Minibinder design against ribosomal RNA large subunit methyltransferase H

The target is bacterial ribosomal RNA large subunit methyltransferase H.

Target sequence: MPHFPLKIRLIAVGKLRESHWVAAANDYAQRLQHYLDLEIVEIKDRVGKGKADAEAVAAEGNDIRQVLRPEARAIVLNIEGKPLSSTEFADWLQHCFVGGQRALDFVLGGPLGLSAELIKRADVRLSLSTMTLPHELARIVLLEQLYRGCTILRGEKYHK

Starting binder sequence: RRPRRHLAVIINLYGGPGDVVETIPSGPSTPTDREIERAVRRIARRLLARGASADELAAAIEREVRKIVPDAEVEFMPARGQLIAVVFFD

In silico complex, binder last:
Amino acid sequence: MPHFPLKIRLIAVGKLRESHWVAAANDYAQRLQHYLDLEIVEIKDRVGKGKADAEAVAAEGNDIRQVLRPEARAIVLNIEGKPLSSTEFADWLQHCFVGGQRALDFVLGGPLGLSAELIKRADVRLSLSTMTLPHELARIVLLEQLYRGCTILRGEKYHK
Amino acid sequence: RRPRRHLAVIINLYGGPGDVVETIPSGPSTPTDREIERAVRRIARRLLARGASADELAAAIEREVRKIVPDAEVEFMPARGQLIAVVFFD
């Protein structure tokens, strides 16, 4: 059976700075390669580089828009988005495909989050947690939930 | 650019008697949607009865769909005892 026919781009602001986050992200990416086409695109973190915070976040938003695929459904992750359980997320992935989506762009902001314009213009707004997550951990949580969603769709025993 | 029309076809790989196929069109159902559904149902019943694999079924479905819509793109997703096909066409 071939990969799931969803081309997923994870667009995230900033590099992972801690070796434990890098190791976790690489581990999930390796697991995910058995299920789907995943590309991770890192956007330059512009905060604290001589610009006002709002200007830096807006510049990050412009950079993100340049890498969004026109054919993809754009999903922003922010605290005010809709929360989903792991099974609801798997169901949601399947419904995207049933609805004709072949590409999904997941967007994670940097330390100051995403611009309001980007959030408003996104096709979907999801929340990984009602609690605040640091942006590096949020990336790992998203990778975990993508992996778990794939195992649920395949009927594998990872999710209980 | 506007997305192409699509038809989702859900095939129950482990179903017993009854309807093995469900379809979900992107808009109002058309005669072409119904022709695709009939062809997929026919081939799925035949191949599943002889124990064909999901890969064999996917290949056969793609061939049958292209007889009806030669320029169609067909994508497949296995999910929880089902094979989901989405047919993209104009």

All structures and outcomes here come from computed predictions, and no affinity has been measured.

Trial 1. The mutation is alanine 79 to glutamine, in the binder's third strand, where the alanine only grazes the target's Gln94 and Leu153. It is predicted to diminish binding, so the starting design remains the current lead. Gln79 forms a hydrogen bond to Gln94, but the binder's neighbouring Arg80 loses its own bond to that residue and its salt bridge with the target's Asp91. New contacts from binder Pro78 to target Pro2, and from Arg80 to target Gly155, apparently cannot make up for displacing the arginine.

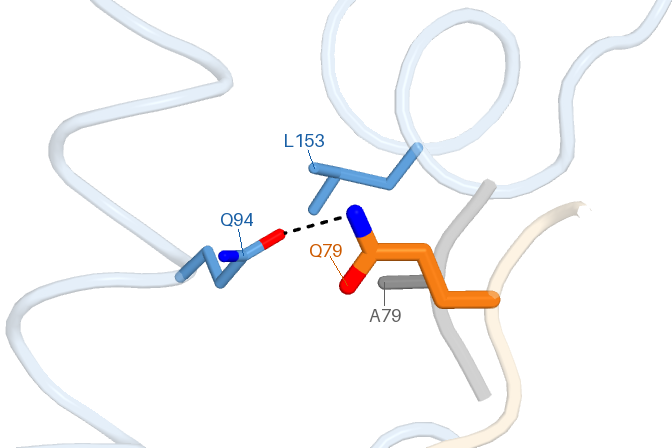
Alanine 79 to glutamine beside the target's Gln94 and Leu153, with the old side chain in gray, the new one in orange and target residues in blue. The close-ups each come from a single predicted structure, whose polar contacts are dashed; only those that persist from model to model count as bonds in the text.

Trial 2. In the binder's fourth strand, phenylalanine 88 to methionine replaces a ring that lies against Gly100 and Arg102 in a target loop. The change is predicted to diminish binding sharply and is discarded. Met88 hardly reaches either residue, although binder Glu75 now rests against Arg102 and Pro78 against target Pro2. A flat ring probably covers the exposed glycine backbone and the arginine side chain much better than a thin, flexible chain can.

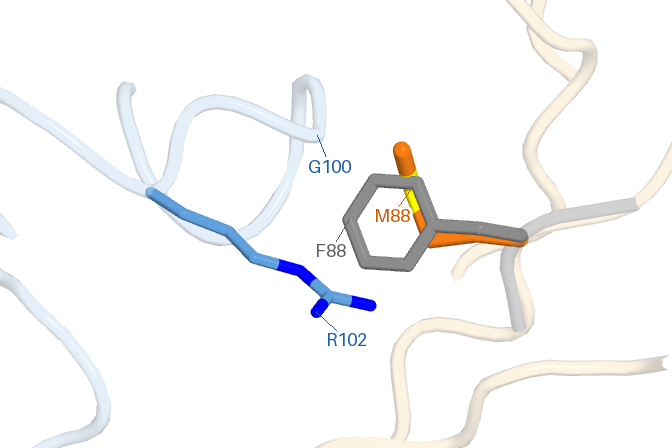
Phenylalanine 88 to methionine, with the target's Gly100 and Arg102.

Trial 3. Phenylalanine 76 to tryptophan alters a third-strand residue that only brushes the target's Pro5 and Phe97. This is predicted to diminish binding, and the current lead stands. Trp76 is just as peripheral, but the binder's Arg80 trades its polar links to Asp91 and Gln94 for contact with Gly155, and binder Ile84 comes away from target Val98. The larger ring may disturb how the binder's sheet sits on the target.

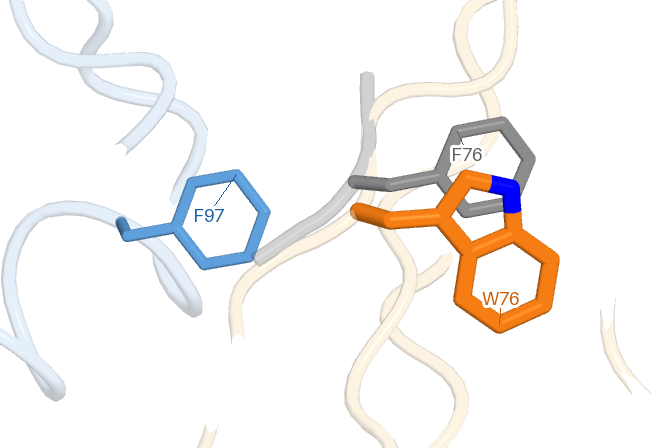
Phenylalanine 76 to tryptophan, with the target's Phe97.

Trial 4. Alanine 60 to glycine falls in the binder's second helix, where the alanine has no lasting contact with the target. Predicted binding is essentially unchanged, and the mutation is not kept. Gly60 is likewise clear of the target. Glycine tends to destabilize helices, but no such cost shows in this outcome.

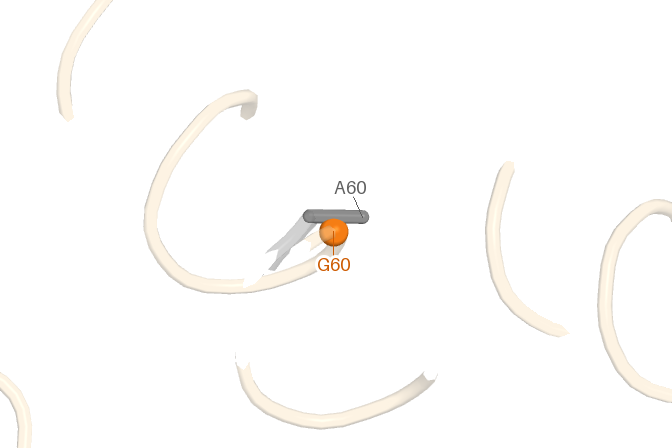
Alanine 60 to glycine, with no target residue near enough to draw.

Trial 5. Glutamate 75 to aspartate shortens a third-strand side chain that leans on the target's Pro5 and Phe97 and forms a salt bridge with its Arg102. The mutation is predicted to boost binding, and this design becomes the current lead. Asp75 keeps all of those interactions, while binder Met77 loses touch with target Gln94. The contacts do not explain the gain, though a shorter acid may hold the same salt bridge with less flexibility to give up.

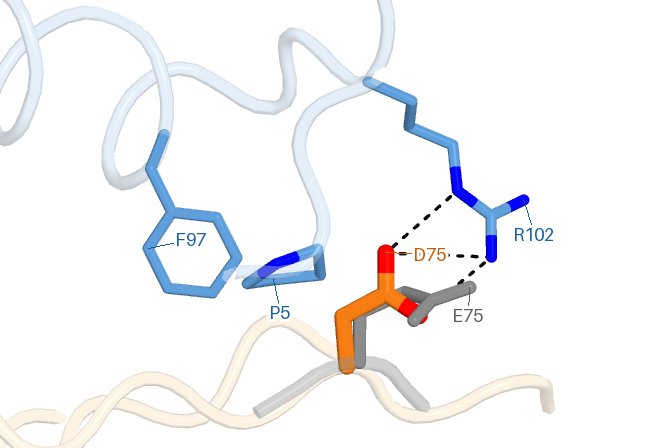
Glutamate 75 to aspartate, with the target's Pro5, Phe97 and Arg102.

Trial 6. Phenylalanine 76 to leucine returns to the binder residue that skims the target's Pro5 and Phe97. Binding is predicted to hold level, so Phe76 stays. Leu76 makes the same faint contacts, and binder Met77 regains target Gln94. Taken with the tryptophan result, this suggests that the position does not need a ring but has limited room for extra bulk.

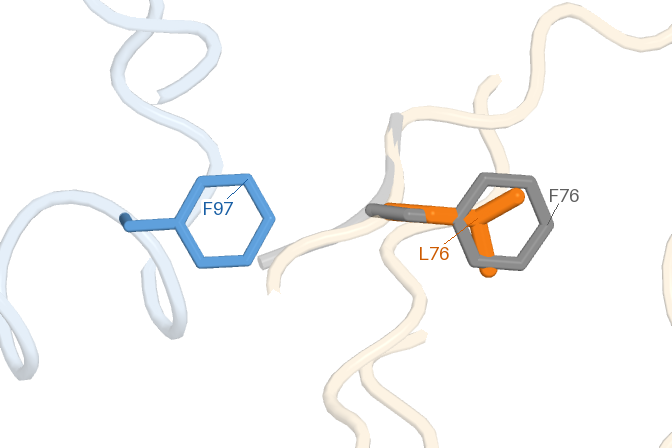
Phenylalanine 76 to leucine, with the target's Phe97.

Trial 7. Glutamate 73 to lysine reverses the charge of a third-strand residue that forms a salt bridge with the target's Arg102. The reversal is predicted to diminish binding and is dropped. Lys73 lies against Arg102, bringing like charges close together. Swapping attraction for repulsion is the likely cost.

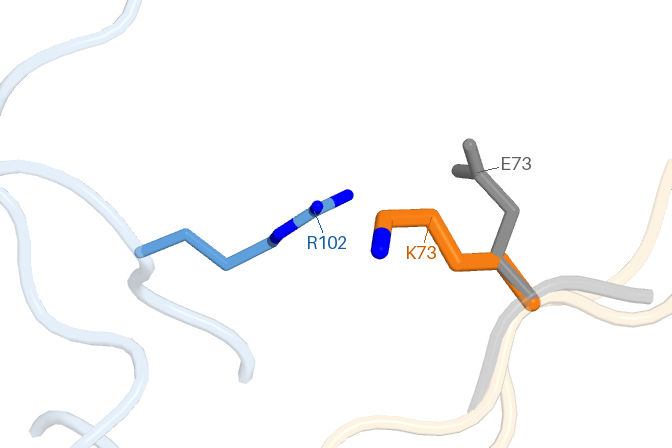
Glutamate 73 to lysine, with the target's Arg102.

Trial 8. In the binder's first strand, alanine 8 to glycine removes a methyl group that sits against the target's Val98. The current lead is retained, because the mutation is predicted to diminish binding. Gly8 scarcely meets Val98, while the binder's Ile24 and Val86 pick up contact with it and Met77 again reaches target Gln94. These additions seem not to replace the methyl's close hydrophobic fit, and glycine may also loosen the strand.

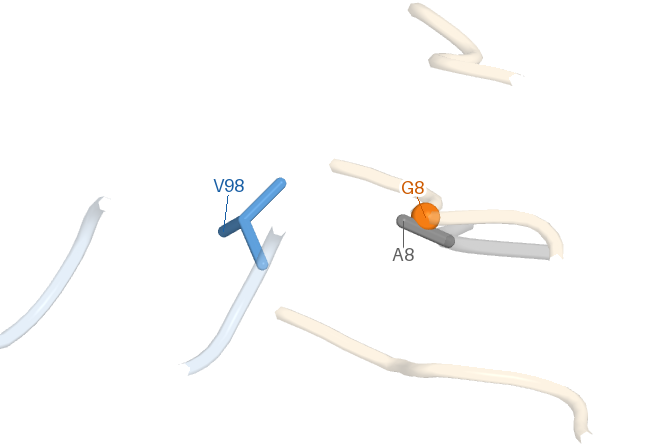
Alanine 8 to glycine, with the target's Val98.

Trial 9. Arginine 80 to lysine changes a residue in a binder loop. The arginine forms a salt bridge with the target's Asp91 and a hydrogen bond with Gln94, and it both rests on Leu153 and bonds to it backbone to backbone. Lysine is predicted to diminish binding, so Arg80 stays. Of these interactions, Lys80 keeps only the backbone bond, while binder Pro78 gains contact with target Phe4. Positive charge alone appears insufficient, probably because it takes arginine's longer reach and broad guanidinium group to engage Asp91 and Gln94 together.

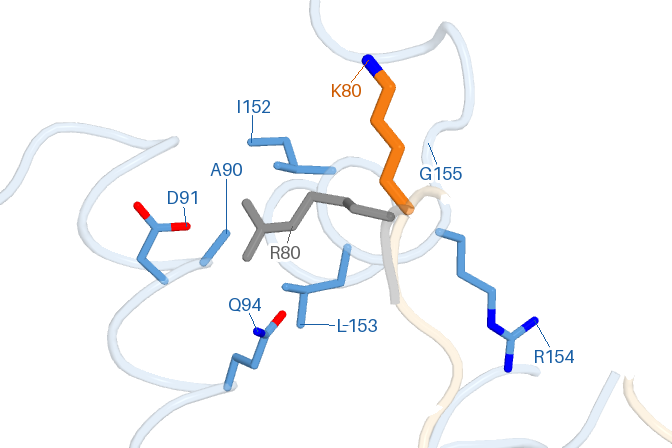
Arginine 80 to lysine, with target residues including Asp91, Gln94 and Leu153.

Trial 10. Proline 78 to glutamate replaces a third-strand residue that makes only glancing contact with the target's Phe4 and Leu153. It is predicted to boost binding and joins Asp75 in the current lead. Glu78 lies against the target's Met1, and binder Ala79 settles onto Leu153. No new salt bridge appears, so the benefit may come from these contacts or from relieving the strand of proline's backbone constraint.

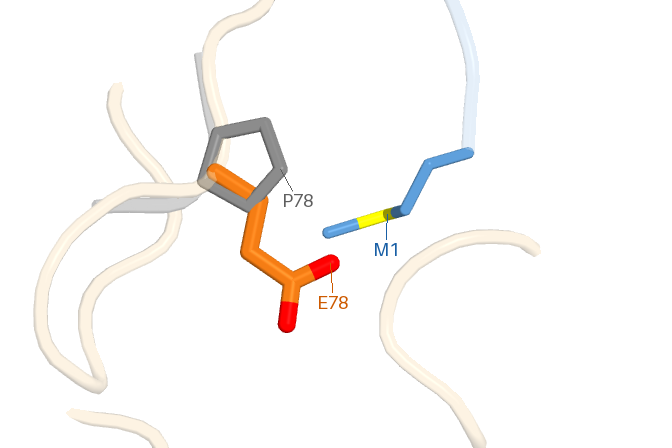
Proline 78 to glutamate, with the target's Met1.

Trial 11. Histidine 6 to phenylalanine swaps rings in the binder's first strand, where the histidine covers the target's Gly99 and Gly100 and forms a hydrogen bond to the Gly99 backbone. The swap is predicted to diminish binding and is not carried forward. Phe6 still covers both glycines but has no polar side-chain atom to make the bond. That loss is the likely reason, since the packing survives.

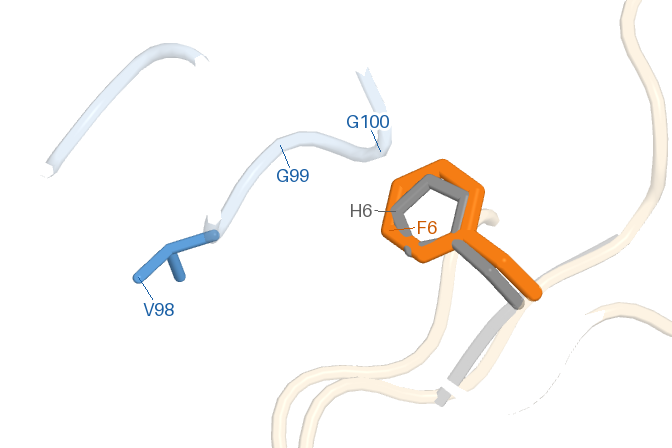
Histidine 6 to phenylalanine, with the target's Val98, Gly99 and Gly100.

Trial 12. Glutamate 73 to aspartate shortens the binder acid that pairs with the target's Arg102. Little change in binding is predicted, and the current lead keeps Glu73. Asp73 preserves the salt bridge. Set beside the lysine trial, this suggests that negative charge matters more here than side-chain length.

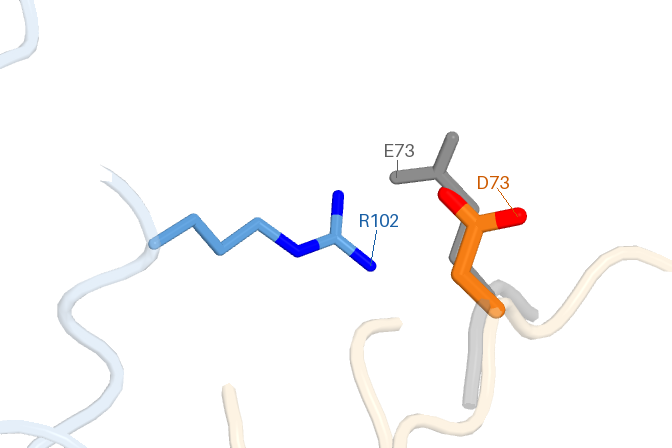
Glutamate 73 to aspartate, with the target's Arg102.

Trial 13. Serine 29 to proline lies in a binder loop, at a position with no persistent target contact. It is predicted to leave binding much as it was and is set aside. Pro29 does not engage the target either, so any stiffening of the loop seems to matter little to the interface.

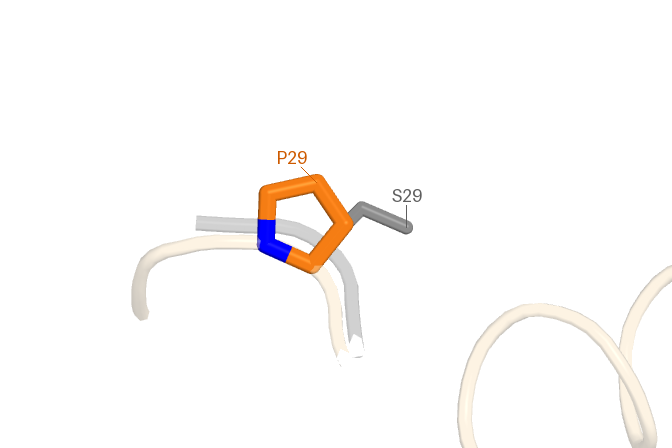
Serine 29 to proline, with no target residue within drawing range.

Trial 14. Three mutations arrive together: proline 3 to tyrosine in a binder loop, arginine 42 to alanine in its first helix, and phenylalanine 88 to tyrosine in its fourth strand. Pro3 and Arg42 have no regular contact with the target, whereas Phe88 lies on its Gly100 and Arg102. The combination is predicted to boost binding, and all three enter the current lead. Tyr88 keeps the ring's contacts and adds a hydrogen bond to the Gly100 backbone, Tyr3 lightly brushes Arg102, and Ala42 stays off the target. The new bond is a plausible contributor, but no mutation was tested alone, so none can take the credit.

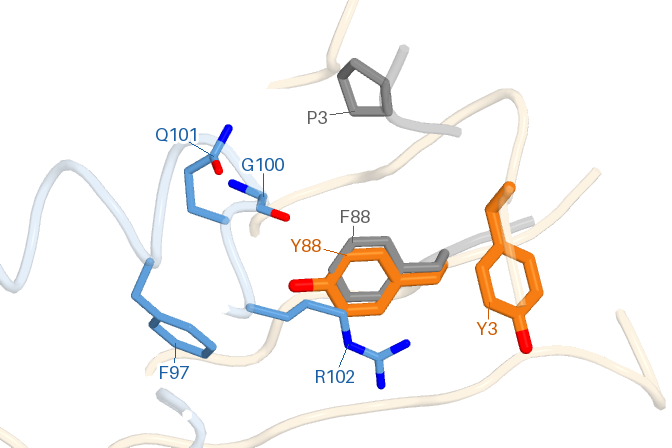
Phenylalanine 88 to tyrosine and proline 3 to tyrosine, with the target's Phe97, Gly100, Gln101 and Arg102.

Trial 15. Leucine 13 to arginine and glycine 16 to asparagine, both at binder loop positions, are combined with glutamate 35 to arginine in its first helix. None of the old residues holds a contact with the target. Predicted binding stays about the same, and the set is not adopted. The new side chains also remain off the target, which probably explains the lack of effect, although binder Met77 regains target Gln94.

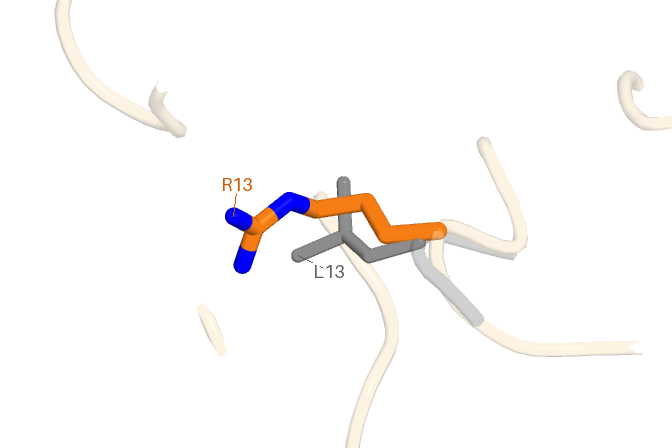
Leucine 13 to arginine, with no target residue close enough to show.

The best design overall is the one from trial 14, which differs from the start at Tyr3, Ala42, Asp75, Glu78 and Tyr88. Its interface is modelled with confidence, and the mutations together are predicted to boost binding greatly.

Final binder sequence: RRYRRHLAVIINLYGGPGDVVETIPSGPSTPTDREIERAVRAIARRLLARGASADELAAAIEREVRKIVPDAEVDFMEARGQLIAVVYFD

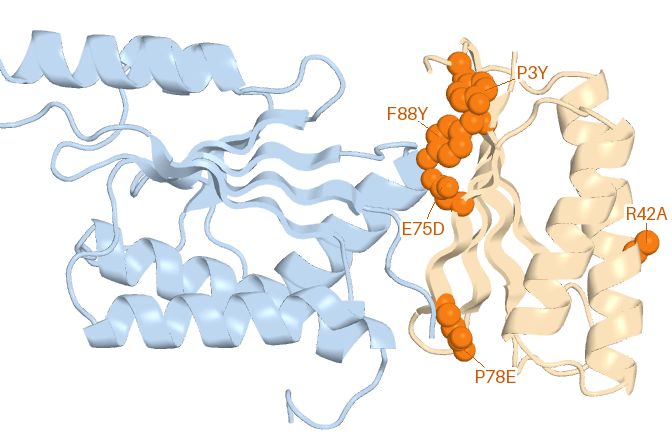
The whole final complex, with the target in pale blue, the binder in pale orange and the side chains that differ from the start as orange spheres.

The predictions favor a binder whose sheet covers the target's Phe97 and Val98 with nonpolar side chains. Binder Ala8 meets Val98, Ile84 spans both residues, Val86 meets Phe97, and Met77 extends the patch to the target's Phe4 and Pro5. Of these binder positions only 8 was varied, and alanine is preferred there to glycine.

At the target loop from Gly99 to Arg102, the predictions favor rings that can also bond to the backbone: histidine at binder position 6, and an aromatic ring at 88, where tyrosine belongs to the best combination. Arg102 also calls for acids, with either glutamate or aspartate at 73 and preferably aspartate at 75. On the other side of the patch, the favored arrangement has arginine at 80 engaging the target's Asp91, Gln94 and Leu153, with a small alanine at 79 and glutamate in place of proline at 78.

The predictions argue most strongly against replacing the ring at 88 with methionine. They also disfavor positive charge at 73, a ring without hydrogen-bonding ability at 6, lysine at 80, and larger side chains at 76 or 79 that unseat Arg80. Changes made solely away from the interface offer no predicted gain in these trials.